# Shaping a nanobody against a DUF4258 protein

How could a few loops grip a surface that mixed charged and greasy side chains so closely? That was the problem posed by the DUF4258 domain-containing protein of Turneriella parva. The site combined a helical face rich in arginine, strands bearing aliphatic and aromatic groups, and loops carrying both kinds of charge.

The target sequence was: MDEKRFEFSGHAIRRMFEREISVNDVKQAVKANEVIAAYPDDKPLPSRLLFHRGKTGVTHVIAAFDAEHNSEIIISVYRPDPLLWDETLRQRK

The starting nanobody, our binder, was: QVQLQESGGGLVQPGGSLRLSCAASGSISHFHEVGWYRQPPGKQREWVATIDRPGETDYADSVKGRFAISRDNAKNTVYLQMNDLKPEDTAVYYCNARTMFSDSWGQGTQVTVSS

Every structure here was modelled, so every effect on binding is a prediction, not a measurement. Residues were numbered sequentially along each chain, without an antibody scheme. At each step, a script made replacements in the template, meaning the best design so far.

## Step 1: E56->Q

Replacing E56 with glutamine in CDR2 was predicted to boost binding. The starting nanobody had no reliable docked position, so its contacts were unknown. Q56 lay against target Y78 and hydrogen-bonded to W85 and the backbone of D81. A neutral amide, able to donate hydrogen bonds, probably suited this spot beside an aspartate better than another negative charge. This design became the template.

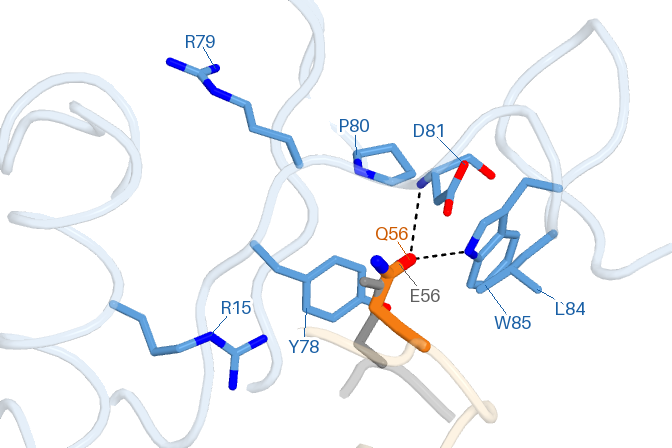
E56->Q near target Y78, D81 and W85, with the old side chain gray, the new one orange and target residues blue. Here and below, any dashes link polar atoms that lie close in one sampled model; the discussion ignores those that don't recur across predictions.

## Step 2: Y59->R and F101->Y

Together, Y59->R in CDR2 and F101->Y in CDR3 left predicted binding about the same. Binder position 59 still held target R19 through its backbone, a bond that needs no particular side chain. The new tyrosine rested on target P44 and I73, as phenylalanine had. Neither replacement was kept.

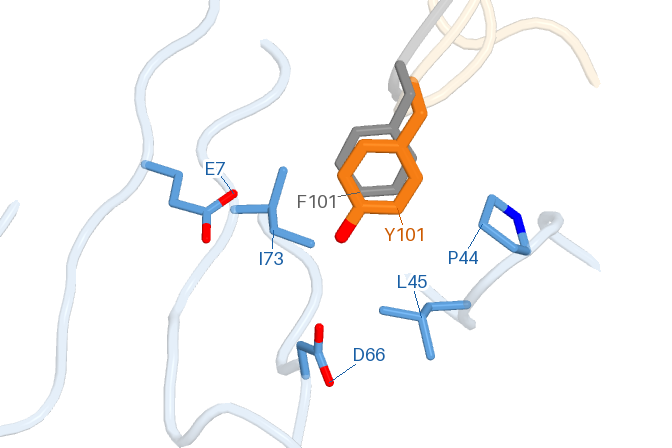
F101->Y beside target P44 and I73.

## Step 3: T57->W

With T57->W in CDR2, predicted binding hardly moved. Threonine had only grazed target L84, whereas tryptophan packed against it, and binder framework residue W47 gained contact with target E18. The extra contact brought no evident benefit, and the template stayed.

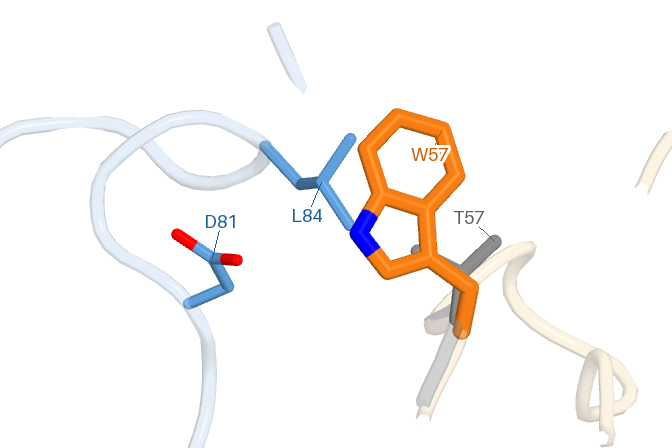
T57->W near target D81 and L84.

## Step 4: Y59->F

Removing a hydroxyl through Y59->F made little predicted difference. This CDR2 position lost its backbone bond to target R19 and now only brushed it, while binder T50 lost a hydrogen bond to target R15. Both bonds seemed dispensable here. The template was unchanged.

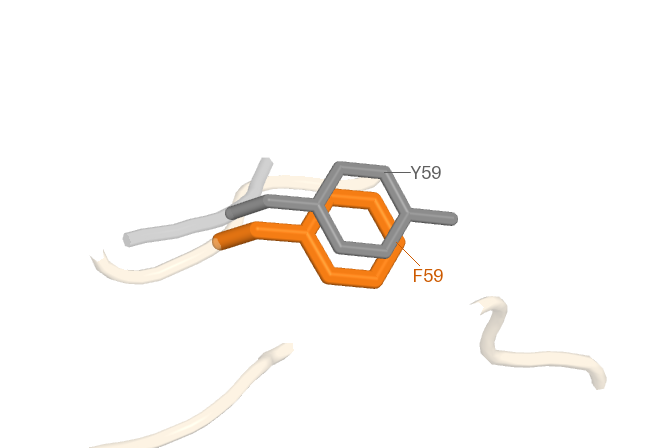
Y59->F, with no target residue close enough to draw.

## Step 5: E33->S and P54->Y

The pairing of E33->S in CDR1 with P54->Y in CDR2 was predicted to diminish binding sharply, and no dependable pose remained. E33 had packed and hydrogen-bonded with target H11 and formed a salt bridge with R15. P54 had nestled against target L49, I62 and W85, its backbone bonded to R92. Lost charge, added bulk or both could have been responsible. The pair was dropped.

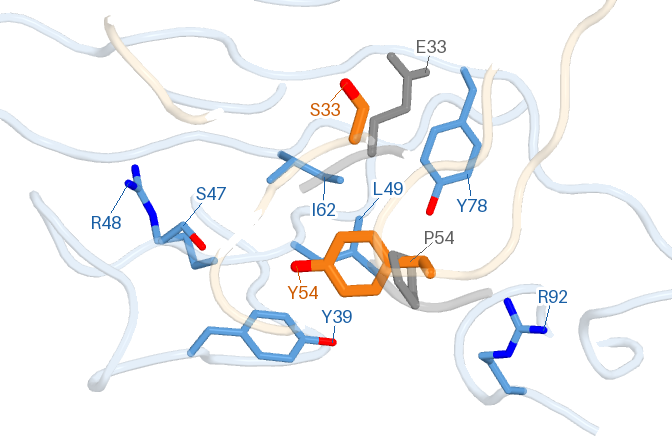
P54->Y and E33->S, with target Y39, L49, I62 and R92 among the residues drawn.

## Step 6: D52->Y

A large boost in predicted binding followed D52->Y in CDR2. Aspartate had formed a salt bridge with target R15, hydrogen-bonded to S76 and touched Y78. Tyrosine hydrogen-bonded to R15 and packed against both S76 and Y78.

Binder E33 picked up a bond to target S76, while binder T50 and D58 lost their links to R15. Covering the strand with a ring, while keeping a polar tip, apparently outweighed the lost salt bridges. Y52 joined Q56 in the template.

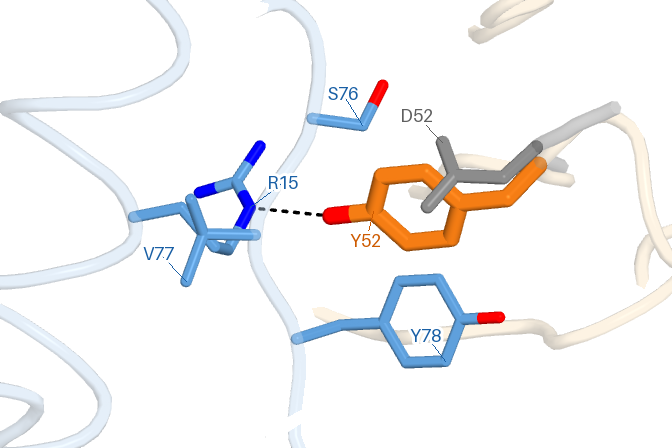
D52->Y among target R15, S76 and Y78.

## Step 7: E33->H

In CDR1, E33->H was predicted to diminish binding. Histidine kept the hydrogen bond to target S76 and added packing on H11, but binder R98 lost its own contact with H11. The ring may have competed for that space, or the acid may have better suited the nearby target R15. E33 was retained.

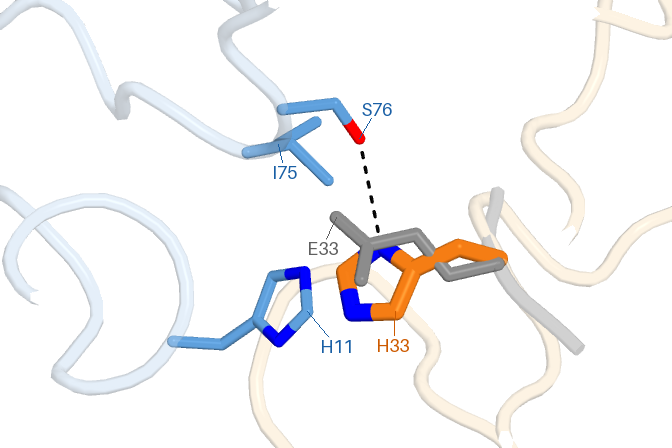
E33->H near target H11, I75 and S76.

## Step 8: Y59->L and D103->M

Predicted binding held steady with Y59->L in CDR2 and D103->M in CDR3. Leucine preserved the backbone bond to target R19. Methionine gave up aspartate's hydrogen bond to target H11 and found no lasting partner, suggesting that this bond was not essential. The template stood.

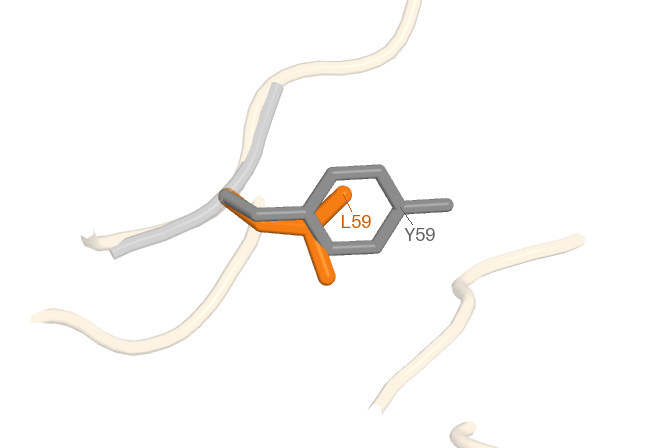
Y59->L, with no target residue near enough to appear.

## Step 9: P54->F and F101->Y

Combining P54->F in CDR2 with F101->Y in CDR3 was predicted to diminish binding greatly. F54 kept proline's contacts with target L49, W85 and R92, but exchanged I62 for A37 and Y39. Y101 remained on target P44 and I73, and binder Q56 gained a bond to the target's R79 backbone. These contacts did not explain the loss, and the pair was discarded.

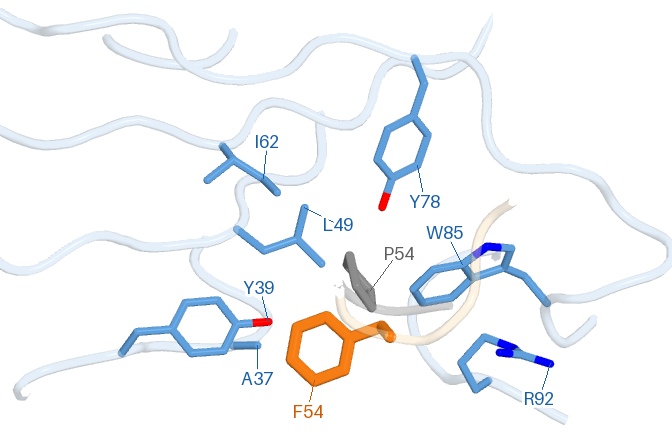
P54->F among target A37, Y39, L49, I62 and W85.

## Step 10: D58->L and R98->L

Two leucines, from D58->L in CDR2 and R98->L in CDR3, were predicted to diminish binding. Position 58 traded its salt bridge with target R19 for packing on R15 and R19, while position 98 stayed against target H11. Binder Y59 lost its backbone bond to R19, and binder G55 gained one to target R92. The loosened hold on R19 was a plausible cause, though not an isolated one. Neither leucine was adopted.

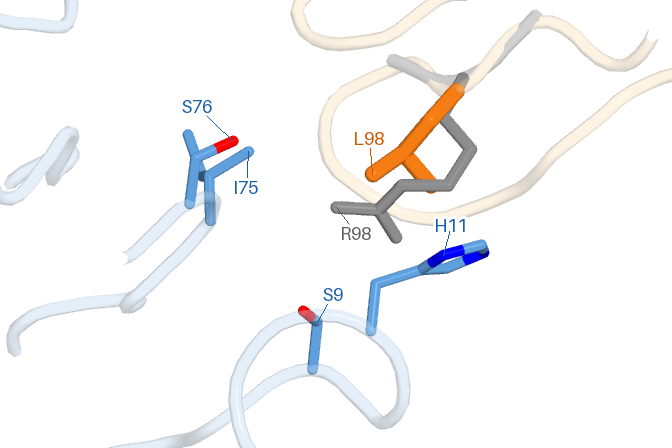
R98->L near target H11 and I75.

## Step 11: F101->Y

On its own, F101->Y left predicted binding essentially unchanged. Either ring let CDR3 rest on target P44 and I73, and the template kept phenylalanine. This pointed to P54->F as the cause of the loss in step 9, perhaps because that loop needed proline's compact, rigid shape.

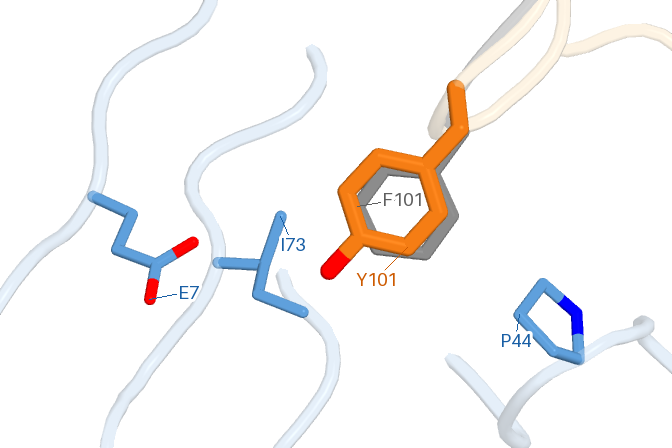
F101->Y next to target E7, P44 and I73.

## Step 12: H32->N and T57->L

No appreciable change in binding was predicted for H32->N in CDR1 with T57->L in CDR2. Asparagine lost histidine's hydrogen bonds to target D42 and S47 and its packing on I62, keeping only I75. Leucine settled against target L84, which threonine had merely skimmed. The backbone bond to target R92 passed from binder P54 to G55. Gains may have offset losses, and the template remained.

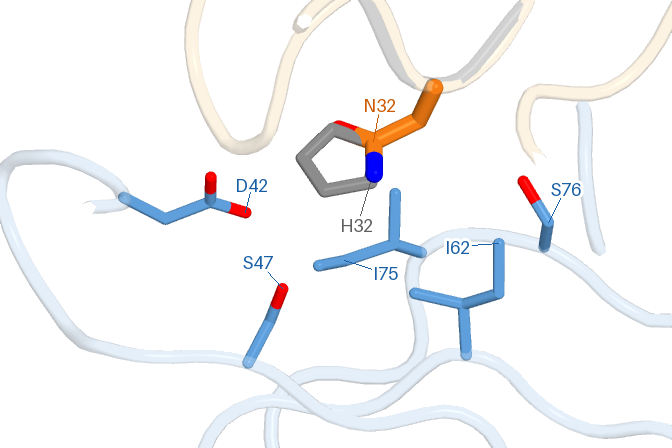
H32->N near target D42, S47, I62 and I75.

## Step 13: P54->Y and R98->Y

Introducing P54->Y in CDR2 and R98->Y in CDR3 was predicted to diminish binding. Y54 kept target L49 and I62 and reached A37 and Y39, but lost W85 and the backbone bond to R92. Y98 added target I75 and a hydrogen bond to S9 to the existing H11 contact, and binder E33 engaged target H11 and S76 more closely. A poor aromatic fit at 54 would agree with step 9, although the effects were not separated. Both were set aside.

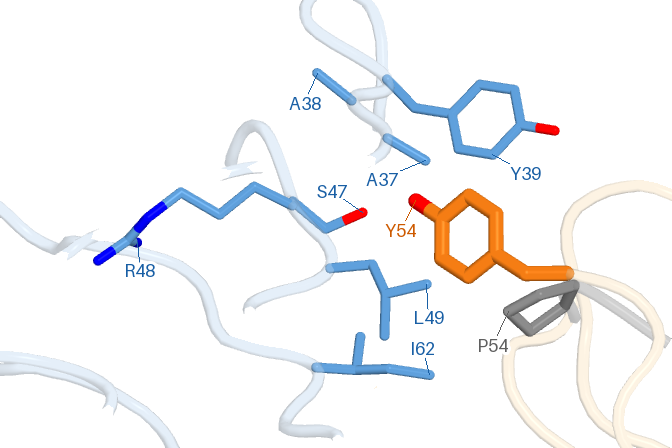
P54->Y beside target A37, Y39, L49 and I62.

## Step 14: R98->L and T99->K

The neighboring CDR3 replacements R98->L and T99->K were predicted to boost binding. Leucine extended arginine's packing on target H11 to I75. Lysine lay against target K43, presumably through its hydrocarbon stem, where threonine had no stable contact.

Binder E33 again drew closer to target H11 and S76, while binder P54, M100 and F101 lost target I62, A64 and P44, respectively. A nonpolar side chain plausibly suited I75, but the credit belonged to the pair, and both entered the template.

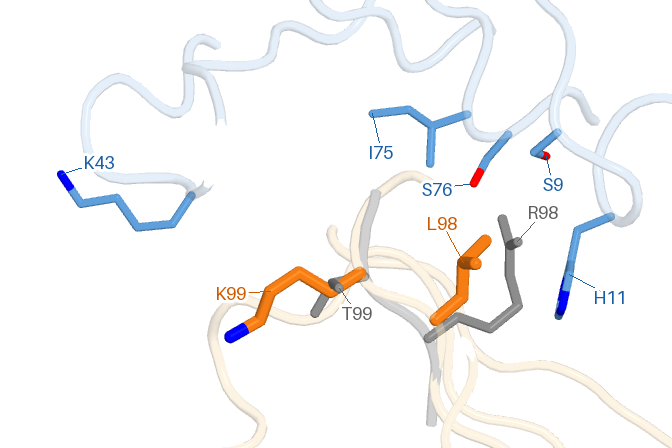
R98->L and T99->K near target H11, K43 and I75.

## Step 15: H30->E and F101->Y

Making H30->E in CDR1 alongside F101->Y in CDR3 had little effect on predicted binding. Position 30 scarcely reached target D42 either way. F101 had been lying on target E7, S9 and I73; tyrosine kept I73 and hydrogen-bonded to E7, apparently an even trade. Binder P54 regained target I62. Nothing was carried forward.

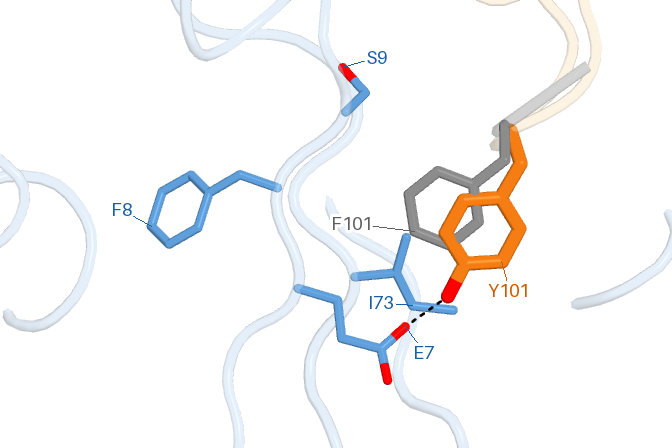
F101->Y near target E7, S9 and I73.

## Step 16: L98->I and D103->E

Though chemically conservative, L98->I and D103->E in CDR3 were predicted to diminish binding. Isoleucine kept target H11 but lost I75, and the longer acid lost aspartate's bond to H11. Surrounding contacts shifted too, with binder E33 no longer packing on H11 and binder M100 leaving target I73 for A64. Since step 8 had tolerated losing the D103 bond, isoleucine's different branching was the likelier, but unproven, cause. The template was retained.

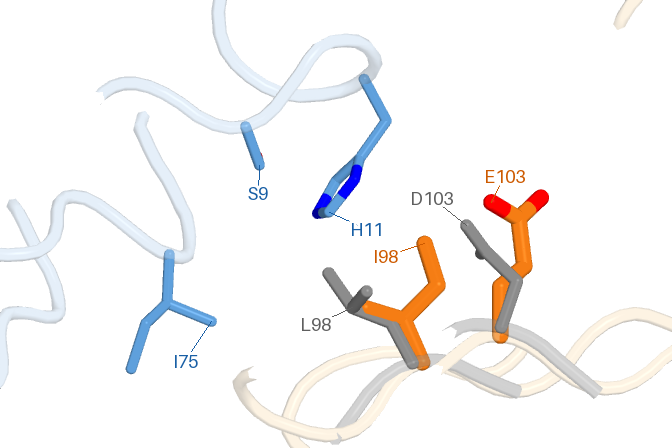
L98->I and D103->E by target S9, H11 and I75.

## Step 17: Y52->R and L98->W

Predicted binding diminished steeply with Y52->R in CDR2 and L98->W in CDR3. Arginine still touched target Y78 and hydrogen-bonded to S76, but put a positive charge beside R15, tyrosine's former bonding partner. Tryptophan kept target H11 and I75 and added S9, while binder F101 moved from target E7 and S9 to P44. Repulsion probably contributed, though the larger ring might also have mattered. The pair was rejected.

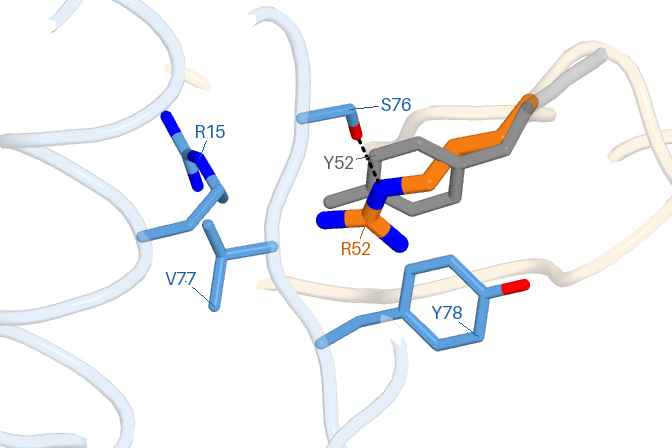
Y52->R facing target R15, S76 and Y78.

## Step 18: Y52->K and T57->N

Within CDR2, Y52->K and T57->N were predicted to diminish binding substantially. Lysine retained target Y78 but lost R15 and S76, and binder Q56 slipped off target P80. Asparagine, like threonine, hardly reached target L84. Earlier tolerance at 57 made position 52 the stronger suspect. Neither replacement was kept.

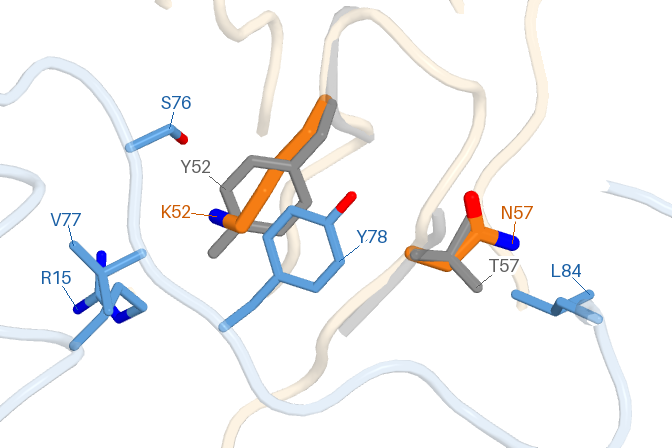
Y52->K and T57->N with target R15, S76, Y78 and L84.

## Step 19: Y52->Q

By itself, Y52->Q was predicted to diminish binding greatly. Glutamine touched target Y78 but lost tyrosine's bond to R15 and packing on S76. New links from binder E33 to target R15 and from binder N96 to target H11 did not compensate. Because glutamine is neutral, repulsion could not explain every loss at this CDR2 position; the missing ring and hydroxyl were the likelier common cause. Y52 stayed.

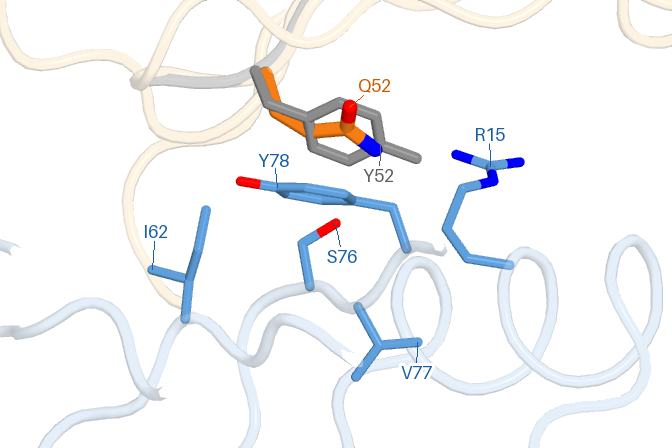
Y52->Q near target R15, S76 and Y78.

## The resulting design

The best design was the template from step 14, carrying D52->Y, E56->Q, R98->L and T99->K. It had a confidently modelled interface and far stronger predicted binding than the start.

Its sequence was: QVQLQESGGGLVQPGGSLRLSCAASGSISHFHEVGWYRQPPGKQREWVATIYRPGQTDYADSVKGRFAISRDNAKNTVYLQMNDLKPEDTAVYYCNALKMFSDSWGQGTQVTVSS

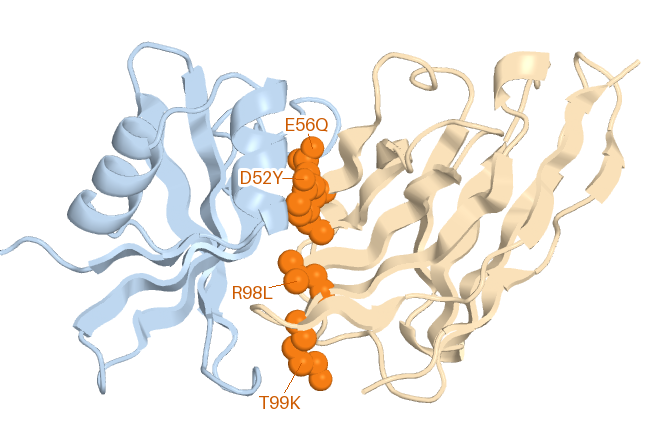
The final complex, with the target pale blue, the binder pale orange and side chains differing from the start as orange spheres.

## What this target asked of a binder

The predictions favored a CDR2 with tyrosine at 52, covering target S76 and Y78 and bonding to R15; compact proline at 54, against target L49 and W85; and neutral glutamine at 56, near target D81 and W85. They also favored glutamate at binder 33, beside target H11 and S76, and less certainly aspartate at 58, opposite target R19.

In CDR3, they favored L98 with K99, while binder M100 and an aromatic ring at 101 covered the patch around target I73. Binder positions 30, 57 and 59 tolerated the replacements tried without gaining from them. Binder H32 and D103 made hydrogen bonds that appeared expendable, though both were changed only in pairs.

The predictions argued against charged or amide side chains at binder 52, aromatic bulk at 54, histidine at 33 and an acid at 56. Added contacts alone were a poor guide, since several designs gained them while predicted binding stayed level or fell.